Our target is interleukin-1, with this sequence: MGGCVVTPLIGMKDAALKVLYLQDNQLLAGGLHAGKVIKGEEISVVPNRSLDAKLSPVILGVQGGSQCLSCGTGQEPTLKLEPVNIMELYLSANESKSFTFYRRDTGLTSSFESAAYPGWFLCTVLEADQPLRLTQLSEDGSWDNPITDFYFQQCD

Our starting binder is a nanobody: DVQLVESGGGLVQPGGSLRLSCAASGFTFSRYEMGWFRQAPGKEREFIGGILPEDGTAYYAVSVKGRFTISRDNSKNTLYLQMNSLRPEDTAVYYCAAYDPRRIDFNGEYDYWGQGTLVTVSS

The site combines a helical patch on the target (M87, Y90, L91), a largely hydrophobic patch on its strands (I10, V45, F152, beside Q154), and loops carrying V5 and R49. We number each chain sequentially, without an antibody scheme. Every structure and outcome here is a model's prediction, untested by experiment.

## P101M/I104F

We begin with two substitutions in the binder's CDR3. P101 only grazes target V6 and P8, while I104 rests against target I10 and Q154.

The pair is predicted to strengthen binding and becomes our baseline, the design on which we build. M101 reaches target V5, M87 and Y90, and F104 adds target F152. Both probably bury more hydrophobic surface, though we cannot divide the credit.

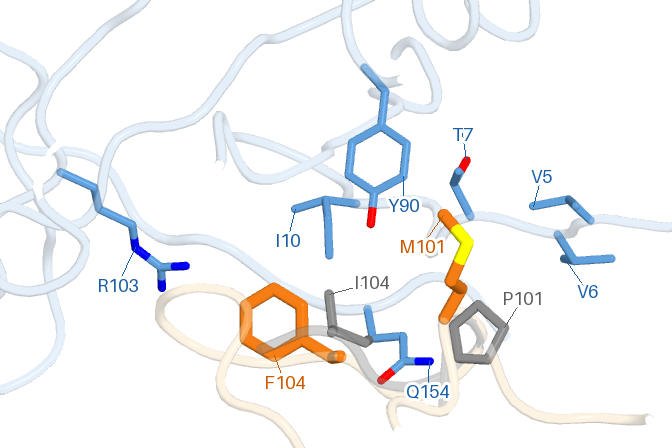
P101M/I104F, with old side chains gray, new ones orange, and target residues, including V5, I10, Y90 and Q154, blue. In every panel, a dashed line is a polar contact in that particular model; only those that persist from model to model count as bonds in the text.

## E33L

In CDR1, E33 forms a salt bridge with target R49 and lies against target Y90, making a hydrogen bond to it. We swap it for leucine.

Predicted binding is greatly reduced, and we keep the baseline. The model cannot place this mutant reliably, plausibly because leucine can make neither polar interaction.

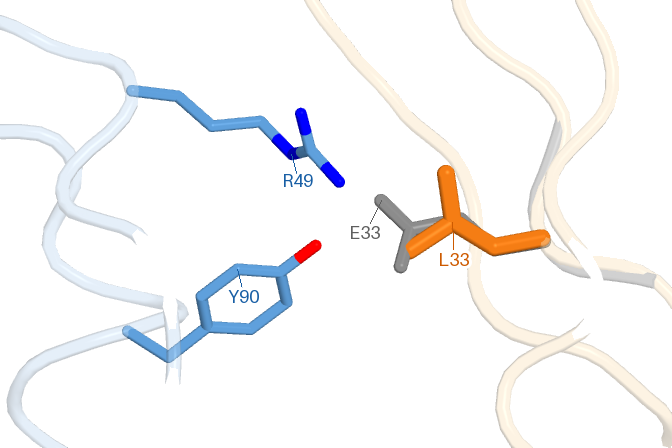
E33L laid onto the baseline pose, beside target R49 and Y90.

## F106P

Next we put proline at CDR3 position 106. In the baseline, F106 leans on target R103 and hydrogen-bonds to it through the backbone.

This mutant is predicted to bind more tightly, and we carry it forward. The backbone bond survives, binder F104 gains target P8 and V45, and binder R102 gains a backbone hydrogen bond to target Q154. A smaller, stiffer residue may let the neighbouring loop settle more closely.

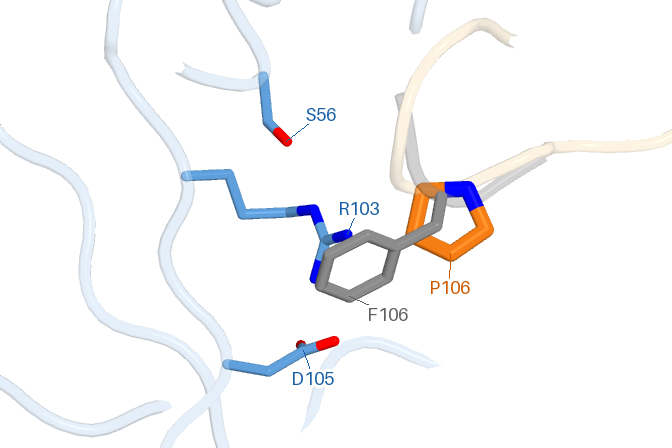
F106P with target S56, R103 and D105.

## R103I

The binder has its own R103, in CDR3, which just brushes target P8 and Q154. Here it becomes isoleucine.

Predicted binding is essentially unchanged, so the baseline stays. Isoleucine makes the same glancing contacts, suggesting that neither side chain contributes much.

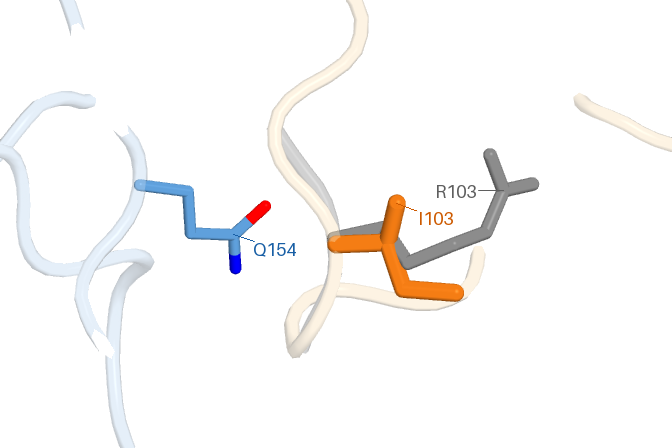
Binder R103I near target Q154.

## Y110F

Y110, in CDR3, lies against target R49 and hydrogen-bonds to it. Phenylalanine removes only the hydroxyl.

Predicted binding is improved, giving us a new baseline. F110 still contacts R49, without the hydrogen bond. Perhaps the ring against arginine is what counts, and the hydroxyl does not repay the cost of shedding its water.

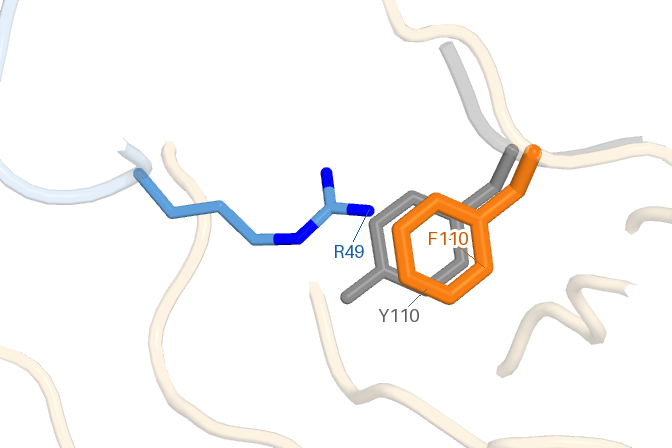
Y110F beside target R49.

## E33R/N107T

Now we reverse the charge of E33, which in this baseline contacts and hydrogen-bonds to target Y90. We also put threonine at CDR3's N107, which skims target R103.

By the model, this mutant is far less likely to bind, and we leave it behind. No dependable pose emerges. Repulsion between the new arginine and target R49 is a reasonable suspect, but N107T could contribute.

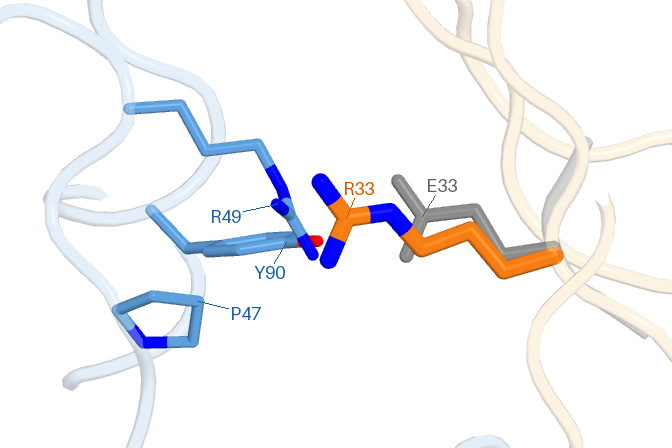
E33R superimposed on the baseline pose, with target P47, R49 and Y90.

## Y59W/F110E

Y59, in CDR2, sits against target Y90 and L91 and hydrogen-bonds to Y90. We enlarge it to tryptophan, and replace F110, the ring against target R49, with glutamate.

Together these are predicted to weaken binding severely, and neither is kept. Without a trustworthy structure, we can only suggest that tryptophan crowds the helical patch while glutamate gives up ring packing.

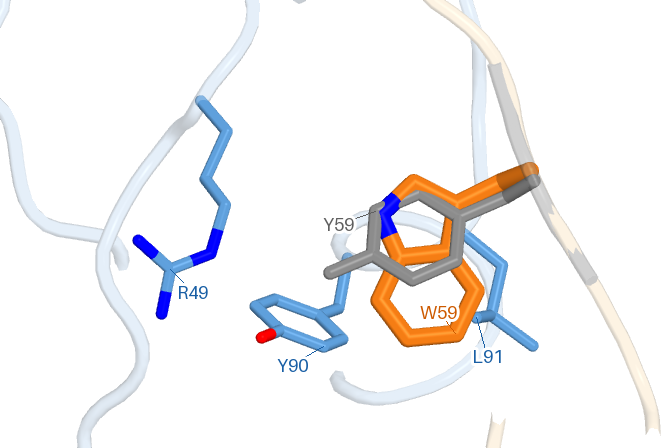
Y59W laid onto the baseline pose, near target R49, Y90 and L91.

## Y59F

What about Y59F alone? This takes the hydroxyl from the tyrosine that touches target L91 and hydrogen-bonds to target Y90.

Predicted binding is about the same, and we retain tyrosine. F59 loses the hydrogen bond but keeps both neighbours, so the hydroxyl appears dispensable.

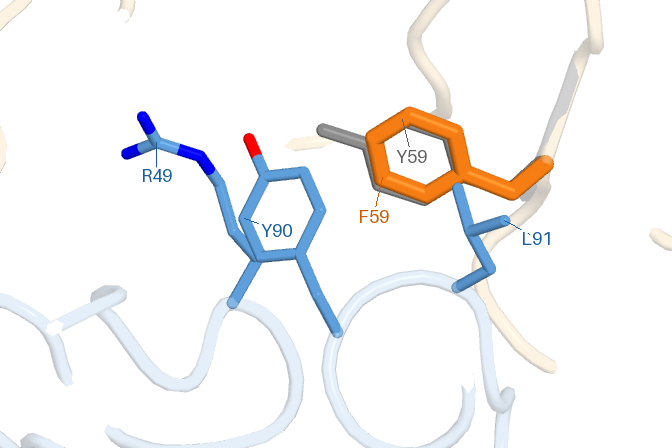
Y59F with target R49, Y90 and L91.

## T57Y/M101V

T57, in CDR2, touches target L91 and becomes tyrosine. M101, spanning target V5, M87 and Y90, becomes valine.

The mutant is predicted to bind more weakly, so the baseline stands. Y57 still touches L91, but V101 only skims target V6, T7 and P8. Valine's shorter reach is the likelier cause, although this pair cannot establish that.

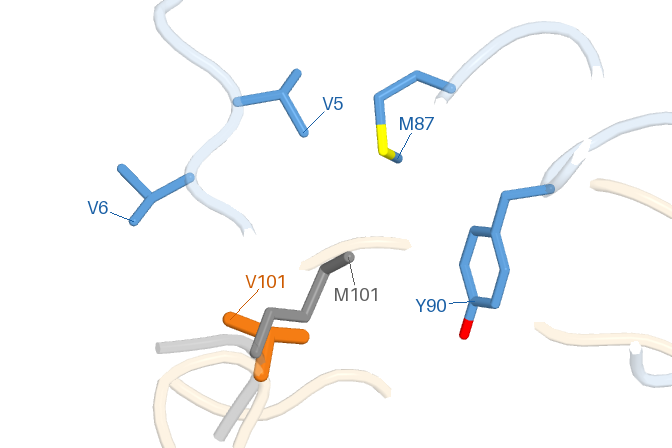
M101V with target V5, V6, M87 and Y90.

## P53D/R102L

P53, in CDR2, rests on target V5, and R102, in CDR3, has its backbone hydrogen bond to target Q154. We substitute aspartate and leucine, respectively.

Predicted binding is reduced, and we keep neither. D53 has no stable partner, while L102 meets target V6 and loses the Q154 bond. Elsewhere, binder L52 leaves target M87, and framework E44 no longer sits near the like-charged target D52. The lost contacts seem to outweigh that relief, and either substitution could be responsible.

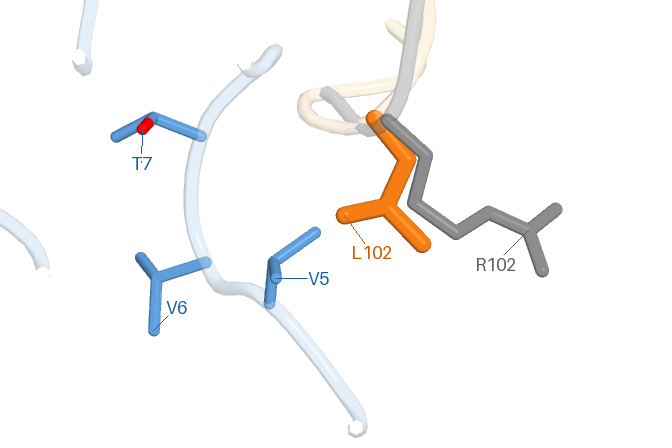
R102L beside target V5, V6 and T7.

## R102V

Now we change only R102, with its backbone bond to target Q154, to valine.

This is predicted to weaken binding, so arginine stays. The bond disappears, binder F104 loses target I10 and F152, and binder L52 loses target M87, although binder P106 gains contact with target R103. Branched valine may reshape the loop, which would explain why a side chain matters where the bond involves the backbone.

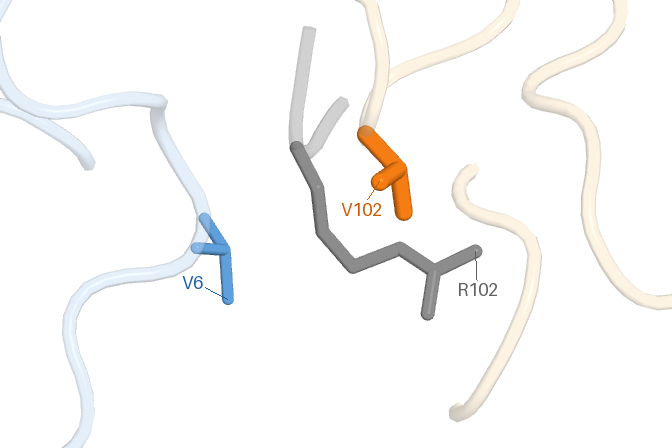
R102V near target V6.

## Y99W/P106E

These substitutions, to tryptophan and glutamate, fall at lightly engaged CDR3 positions. Y99 grazes target R49, and P106 now only brushes target S56 and R103.

By the model, the mutant is less likely to bind, and we set it aside. Yet W99 settles against target P47 and R49, and E106 contacts target R103, with a backbone hydrogen bond. E106 also approaches target D105, so repulsion, or the loss of proline's rigidity, may outweigh those gains. We cannot separate out the tryptophan's effect.

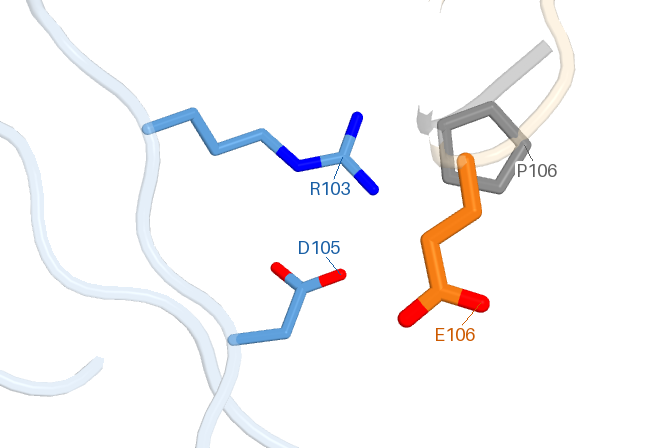
P106E with target R103 and D105.

## E33A

We return to E33, the hydrogen-bond partner of target Y90, and trim it to alanine.

The mutant is predicted to bind far more weakly, so glutamate stays. The model finds no convincing placement. Alanine, leucine and arginine all lack the carboxylate, suggesting that this group anchors the binder near target Y90 and R49.

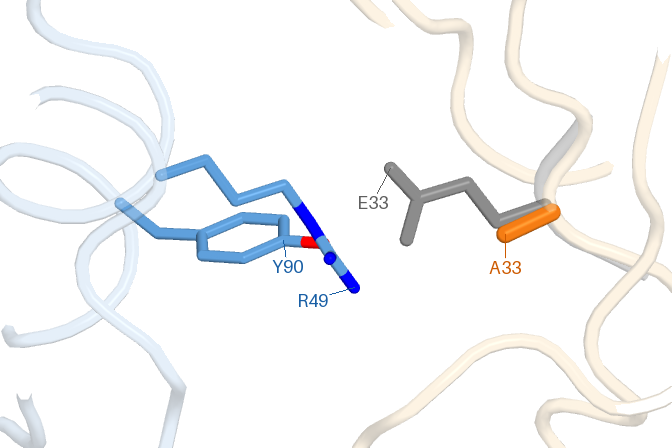
E33A superimposed on the baseline pose, beside target R49 and Y90.

## F110E

Here is F110E on its own, exchanging the ring against target R49 for a negative charge.

Predicted binding is reduced, and we keep phenylalanine. Binder E110 and E33 both form salt bridges with R49, binder Y99 gains target P47, and binder E44 moves clear of target D52. However, binder L52 loses target M87. Charge pairing apparently cannot replace the lost packing. The larger drop with Y59W/F110E also implies that W59 adds a penalty there.

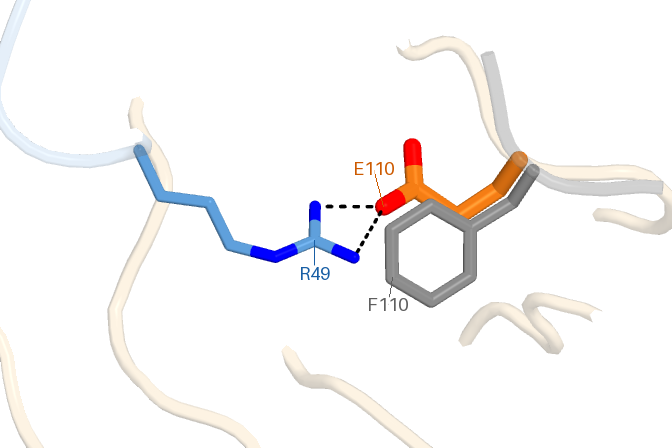
F110E beside target R49.

## M101Y

We replace M101, which lies across target V5, M87 and Y90, with tyrosine.

The substitution is predicted to weaken binding and is not adopted. Y101 touches target V5 and V6 and hydrogen-bonds to the backbone of target C4, but it leaves M87 and Y90. Binder L52 also loses M87. Flexible methionine seems to fit the helical patch in a way that proline, valine and tyrosine do not.

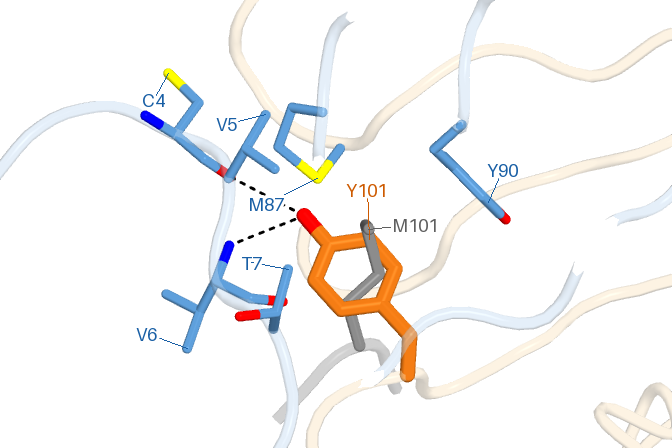
M101Y with target C4, V5, V6, T7, M87 and Y90.

## The design and the target

The best design in this series carries P101M/I104F/F106P/Y110F. It has a confidently modelled interface and is predicted to bind much more tightly than the start.

Its sequence is: DVQLVESGGGLVQPGGSLRLSCAASGFTFSRYEMGWFRQAPGKEREFIGGILPEDGTAYYAVSVKGRFTISRDNSKNTLYLQMNSLRPEDTAVYYCAAYDMRRFDPNGEFDYWGQGTLVTVSS

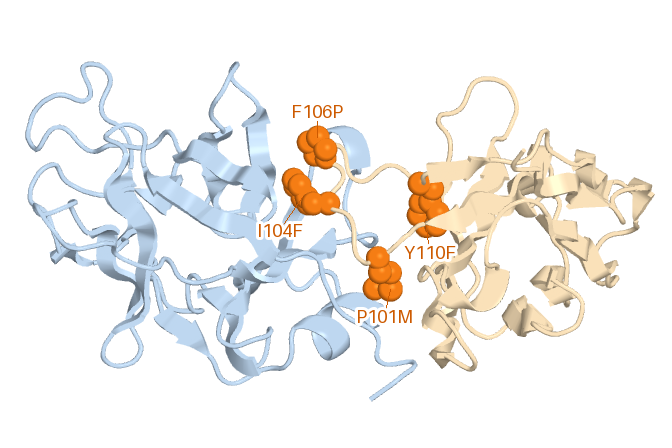
The final complex, with the target pale blue, the binder pale orange, and side chains differing from the start as orange spheres.

So what does this target want? At the helical patch, the predictions favor a binder with glutamate at 33 facing target Y90, and methionine at 101 reaching target V5, M87 and Y90. Binder L52 supports them, as does tyrosine or phenylalanine at 59. At the strand patch, they favor phenylalanine at 104, with R102 and P106 probably holding that loop in shape. Against target R49, they favor phenylalanine at 110 over tyrosine or glutamate. Binder position 103 accepts either arginine or isoleucine.

The predictions argue most strongly against removing the carboxylate at 33. They also disfavor tyrosine at 101, valine at 102 and probably tryptophan at 59. On this surface, be wary of gaining a hydrogen bond or salt bridge at the expense of existing hydrophobic packing.